# Reading a helical minibinder against an anti-sigma factor antagonist

The target was an anti-sigma factor antagonist from Micromonospora. Its binding site was a largely helical surface, with hydrophobic side chains bordered by arginines.

Target sequence: MTDSGDRFSVVMEVLDHAVELRPVGEIDIATVSAFRAALWAAPARPVVRVDLSCVPLLSAAGVRALAAAHLRVRARGGELVLVDPAPVVARVLRVTGLHRVVPVRESGRARELLTCVAA

Starting binder sequence: MSLEESIEELEKKHEKLWEKFDKAKEKIEKKGGPDEAKKIQELYEELFKKIEETMEEWQREQKEKAAKQ

The two are predicted to dock like this:
């Protein structure tokens, strides 16, 4: 959080029927604005997937950003889906109850640690 | 109180918020009308704002405990 070498980023891939967003790094008070901006920048698609496999920390503000994104995506006719949260993030989703309204899925794919480098 | 016990209490607090939300949502759905979607959206926004507040309060309490050790 103190220099350019510790960057939070969101990788976006736009497909015909889906948008895939992959935040890389912690989602907390310092980064939630960037995360929210990426969620709002996503074009309308029937499915918006947020890959949480590269997120080691999800704050309450991050959960609220996801809840707001869920409502926005539904209003545009789509469905927000969360994919592959790390155990600690999955716990936050369960503790807050966000998982009740936003589907949480396991992809079944092995995730290589090197794919989480924001480059 | 242990970390796990404090998380369990937080979960119970959120369960109560969800129960209140579920009852209010059901009431709106039974009534229906042209404002149904907007009222449900506002209910969700209120719920997650309260969840954020309780999470932040819990985090402050954990930081205070760590600082006193």

The binder had 69 residues and met the site with two helices. Its first helix ran along the target from Arg91 to Val101, while its second also covered the stretch from Ala60 to Leu71. Every structure described here, and every gain, loss or lack of change in binding, was computed rather than measured. Each round modified the baseline, meaning the best design up to that point.

## The charged rim and the second helix

What D22E produced in the first round was essentially unaltered predicted binding, so the starting design remained the baseline. The binder's Asp22 had formed a salt bridge with target Arg100. The longer glutamate found no lasting partner, but binder Glu15 paired with that arginine instead, which may have made up the difference.

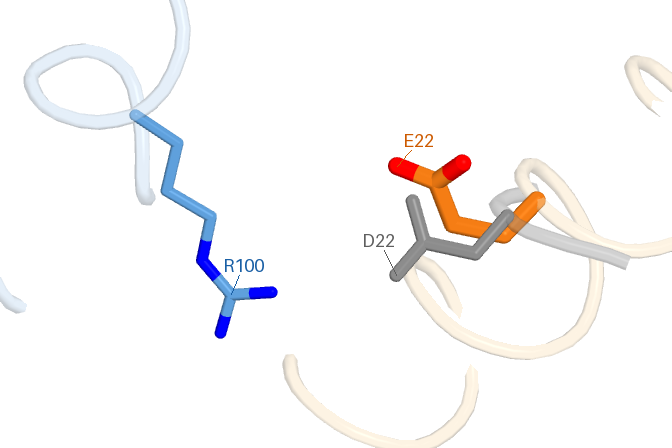
D22E is shown beside target Arg100, with the old side chain in gray, the new one in orange and the target in blue. Throughout, dashed lines are the polar contacts of just the one model drawn; some don't hold up in repeat predictions, and the text doesn't count them.

E52W on the binder sent predicted binding far below the baseline. Glu52 had rested against target Ala60 and Arg64 and formed a salt bridge with the latter. With tryptophan there, the binder could not be placed reliably, so the new contacts were unknown. Lost charge pairing and added bulk were both plausible causes.

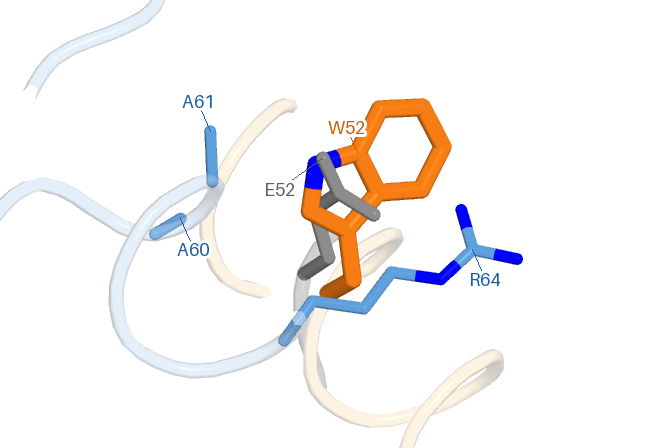
E52W is shown with target Ala60, Ala61 and Arg64.

The binder was next modified through E45F/M55F, and its predicted affinity fell. Binder Met55 had lain against target Ala60 and Thr96, whereas Phe55 met Leu71, Arg74 and Ala75 in a different binding pose. Position 45 went from grazing target Leu71 to grazing Arg100. The added rings may have suited the original arrangement poorly, but their effects could not be separated, and neither was kept.

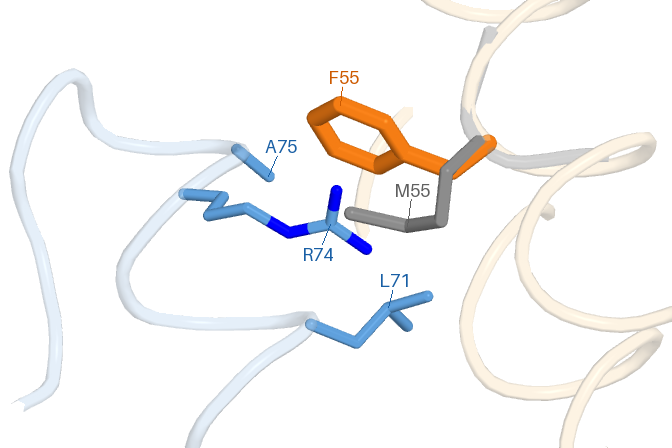
M55F is shown with target Leu71, Arg74 and Ala75, with the old binder superimposed on the new pose.

## Around the edges of the binding face

What I28V produced was tighter predicted binding, and it entered the baseline. Neither isoleucine nor valine at this position in the binder's first helix made sustained contact with the target. The interface contacts therefore did not explain the gain.

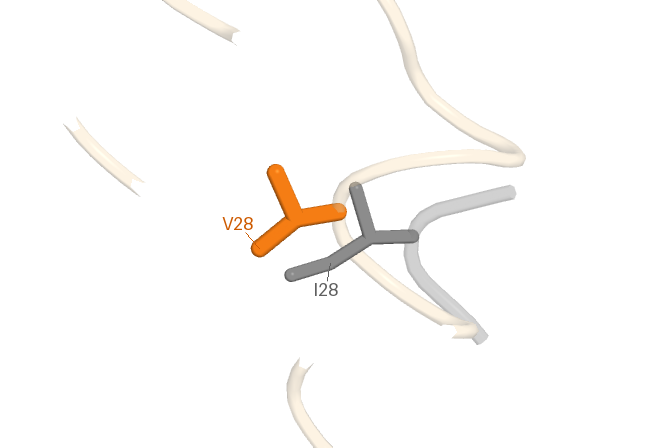
I28V is shown with no target residue near enough to draw.

I7M/K49A moved predicted binding up again, and both substitutions were carried forward. In the binder's first helix, Met7 leaned on target Arg91 as Ile7 had. In the second, Ala49 only brushed target Arg64, against which Lys49 had packed, and binder Glu52 lost a contact with target Ala61. Removing a positive charge beside an arginine might have helped, as might the flexibility of methionine, but neither substitution was tested alone.

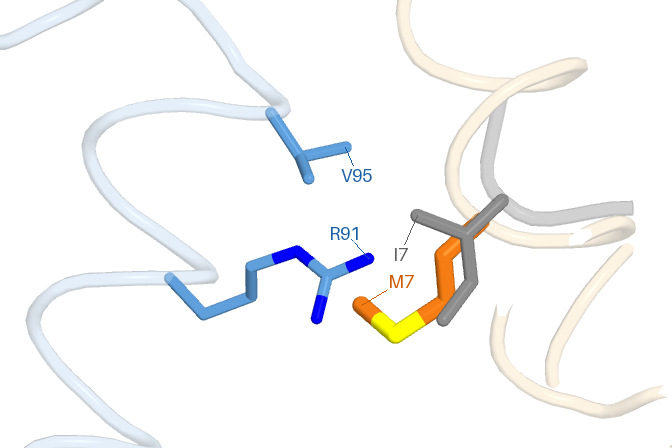
I7M is shown with target Arg91 and Val95.

## The Thr96 contact and positions off the interface

With M55L, the binder's predicted affinity fell sharply. Met55 had spanned target Ala60 and Thr96, but Leu55 retained only Ala60, and binder Tyr44 also lost target Val101. Leucine is hydrophobic too, but it is shorter and branched, so the position probably depended on methionine's reach and shape.

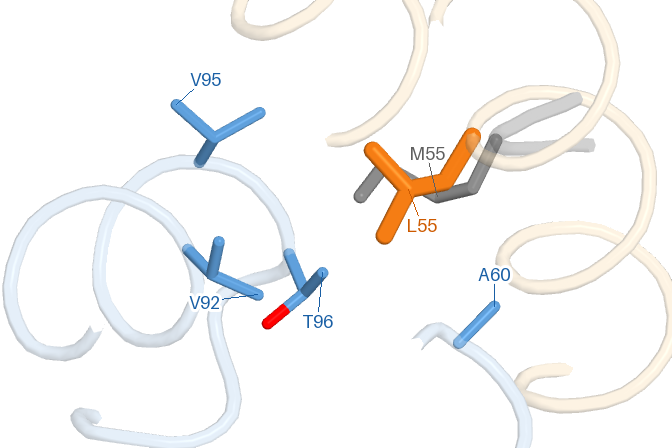
M55L is shown with target Ala60, Val92, Val95 and Thr96.

What K68A produced was much the same predicted binding, and it was not retained. This position, in the binder's C-terminal tail, had no persistent target contact before or after. The bridge from binder Asp22 to target Arg100, by then absent from the baseline, reappeared without evident benefit.

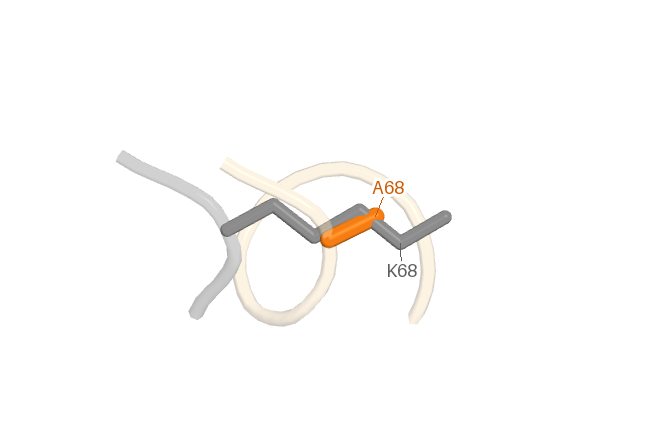
K68A is shown with no target residue in drawing range.

I51L on the binder took predicted binding far below the baseline. Ile51, in the second helix, had sat against target Thr96, which Leu51 scarcely reached. Binder Met55 also slipped from Thr96 to target Val95. Because these isomers differ only in where they branch, the loss suggested that the fit around Thr96 needed a particular shape.

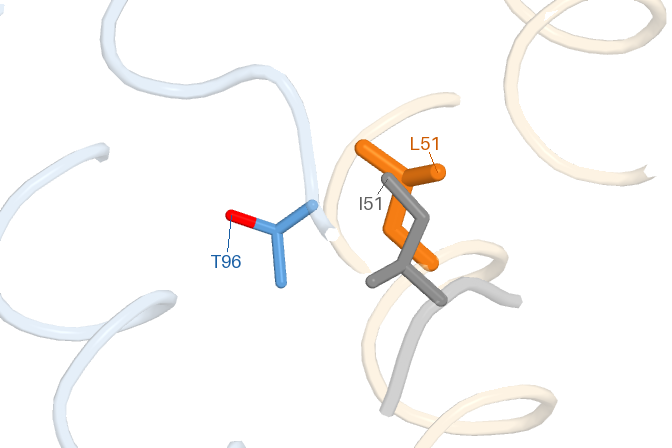
I51L is shown next to target Thr96.

The binder was then modified through K63R, and its predicted affinity held steady, leaving the baseline in place. The substitution preserved a positive charge late in the second helix, where neither side chain consistently engaged the target.

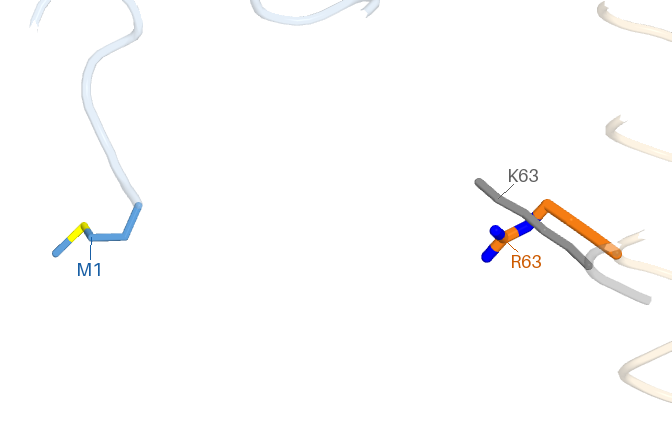
K63R is shown with target Met1.

What L17E produced was no appreciable change in predicted binding, and Leu17 stayed. Neither residue at this position in the binder's first helix had a stable target partner, which probably explained the tolerance for such different chemistry. Binder Asp22 once more paired with target Arg100.

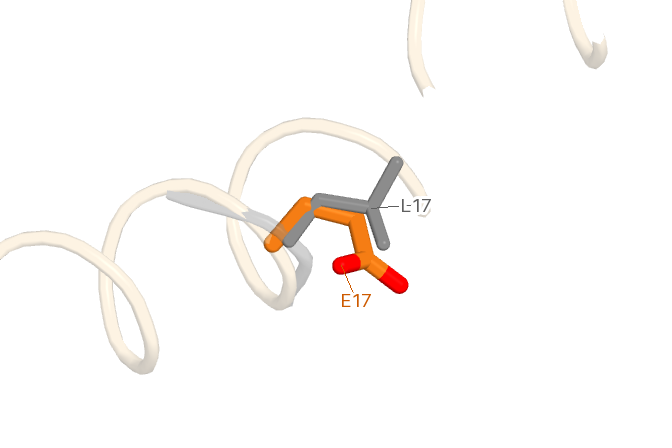
L17E is shown with no target residue close enough to appear.

## The Val95 and Arg64 sides of the site

E11W on the binder brought predicted binding down steeply against the baseline. Glu11 had packed along target Arg94 and Val95, whereas the larger tryptophan made only glancing contact with them. The salt bridge between binder Glu4 and target Arg91 also disappeared. The ring may have disturbed the seating of this end of the first helix.

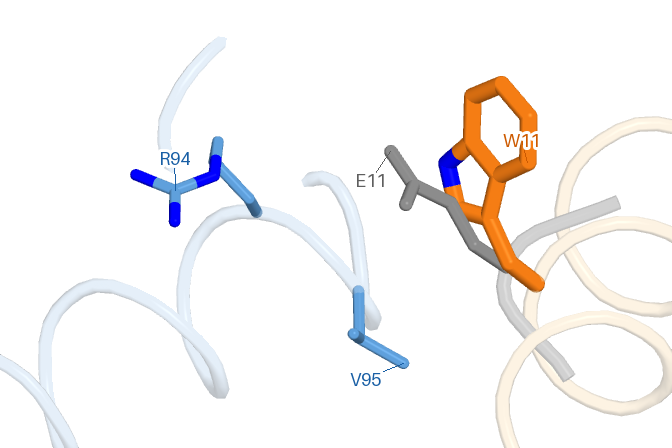
E11W is shown with target Arg94 and Val95.

When the binder was modified through E8A/E52R, its predicted affinity dropped heavily. Ala8 gave up the marginal contact that Glu8 had made with target Arg91. Arg52 still touched target Ala60, but it put a positive charge beside target Arg64 where there had been a salt bridge. That repulsion seemed the likelier cause, particularly after E52W, although this round did not isolate it. The return of binder Asp22's bridge to target Arg100 did not rescue the design.

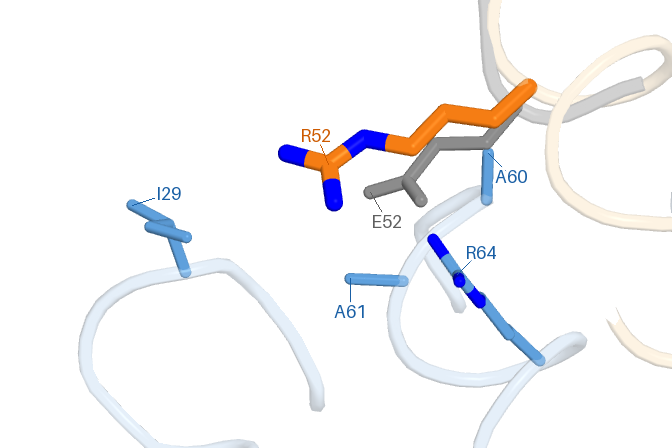
E52R is shown with target Ile29, Ala60, Ala61 and Arg64.

What F48L produced was weaker predicted binding. From the binder's second helix, Phe48 had covered a hydrophobic patch formed by target Val63, Ala67 and Leu98. Leu48 reached only Ala67, and binder Tyr44 lost its contact with target Val101. The smaller side chain apparently could not fill the space that the ring had occupied.

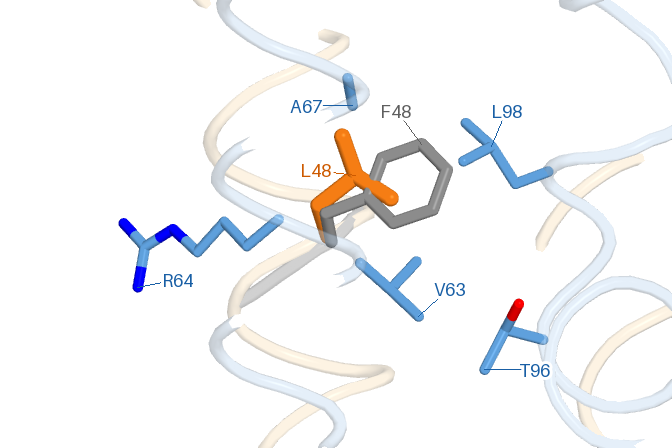
F48L is shown with target Val63, Arg64, Ala67, Thr96 and Leu98.

E11G on the binder left predicted binding below the baseline. Where Glu11 had lain along target Arg94 and Val95, glycine merely skimmed Val95, and binder Glu4 again lost its bridge to target Arg91. Both enlarging and removing this side chain had now been costly, suggesting that glutamate's moderate length, and perhaps its charge, suited the surface. Glycine may also have loosened the helix.

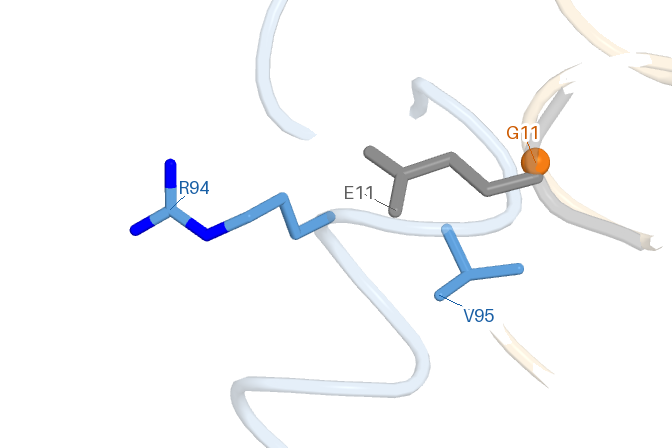
E11G is shown with target Arg94 and Val95.

The binder was next altered through M7Q, and its predicted affinity declined. Gln7 kept the packing that Met7 had made against target Arg91 and added a hydrogen bond to it, but binder Glu4 lost its salt bridge to the same arginine. A neutral hydrogen bond may have been a poor exchange for that charge pair.

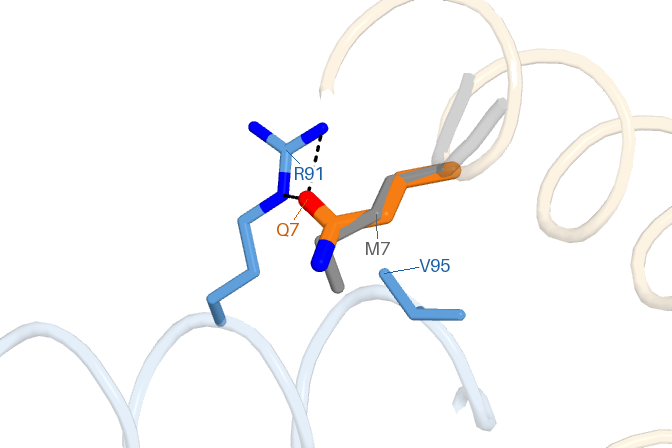
M7Q is shown with target Arg91 and Val95.

What L10R produced was far weaker predicted binding. Arg10, in the binder's first helix, touched target Val95 as Leu10 had, and binder Phe48 and Met55 even gained contacts with target Arg64 and Val95, respectively. The contacts alone did not account for the loss. One possibility was the cost of stripping water from a charged group beside a hydrophobic surface.

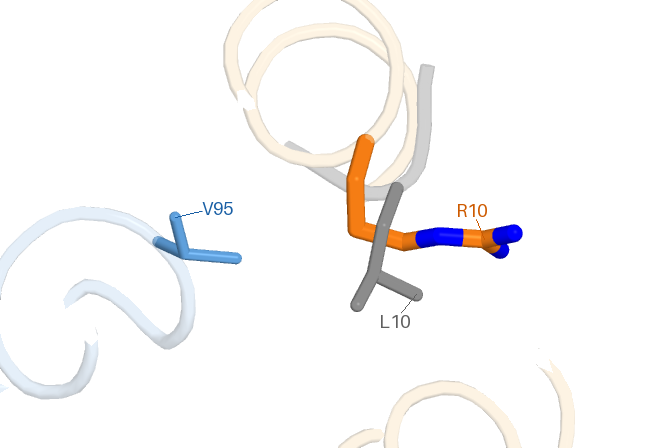
L10R is shown beside target Val95.

## The patch around Leu71

Y44F on the binder lifted predicted binding above the baseline, and it was kept. Tyr44, in the second helix, had contacted target Leu71 and Val101. Phe44 retained those and added target Ala67 and His70, while binder Glu45 settled against Leu71. Removing the hydroxyl probably let the ring sit more snugly on this mostly nonpolar patch.

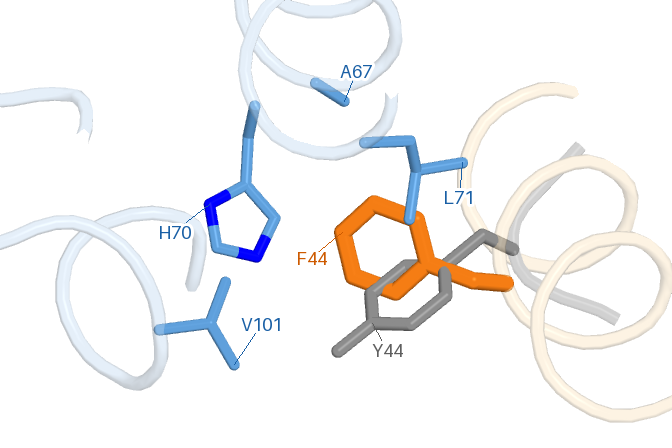
Y44F is shown with target Ala67, His70, Leu71 and Val101.

## The interface as a whole

The best design carried I7M/I28V/Y44F/K49A. It was predicted to bind far better than the starting design, and its interface was modelled with confidence.

Final binder sequence: MSLEESMEELEKKHEKLWEKFDKAKEKVEKKGGPDEAKKIQELFEELFAKIEETMEEWQREQKEKAAKQ

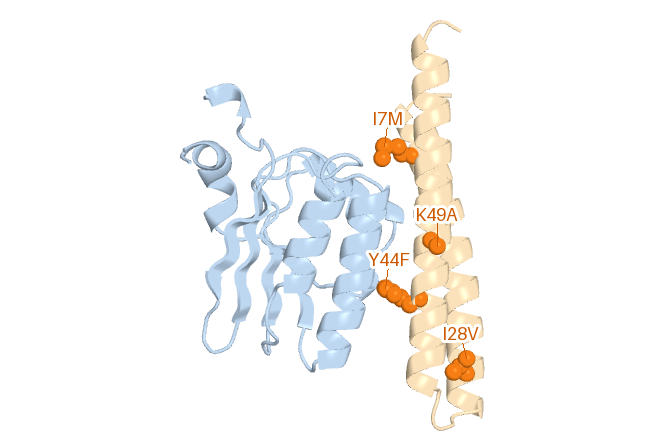
The final complex is shown with the target in pale blue, the binder in pale orange and the side chains that differ from the start as orange spheres.

On the binder's second helix, the predictions favored closely fitted hydrophobic side chains. Phe44 covered the target's Leu71 patch, Phe48 covered Val63, Ala67 and Leu98, and β-branched Ile51 and long, flexible Met55 met Thr96. Hydrophobicity alone was not enough, since leucine did worse at positions 48, 51 and 55.

On the first helix, they favored nonpolar Leu10 and medium-length Glu11 against target Val95. Binder His14 and Trp18 hydrogen-bonded to the backbone of target Val95 and Thr96, respectively, with the tryptophan also lying over Gly97, Arg100 and Val101. Both did so in the starting and final designs, but neither was varied.

At the rim, the favored designs paired binder Glu52 with target Arg64 and binder Glu4 with target Arg91, and methionine was preferred to glutamine at position 7. The bridge from binder Asp22 to target Arg100 appeared dispensable. The predictions argued against arginine at binder position 10, tryptophan or glycine at 11, and tryptophan or, less certainly, a positive charge at 52. Overall, they favored a precisely shaped nonpolar face, edged with acidic side chains that could reach the target's Arg64 and Arg91.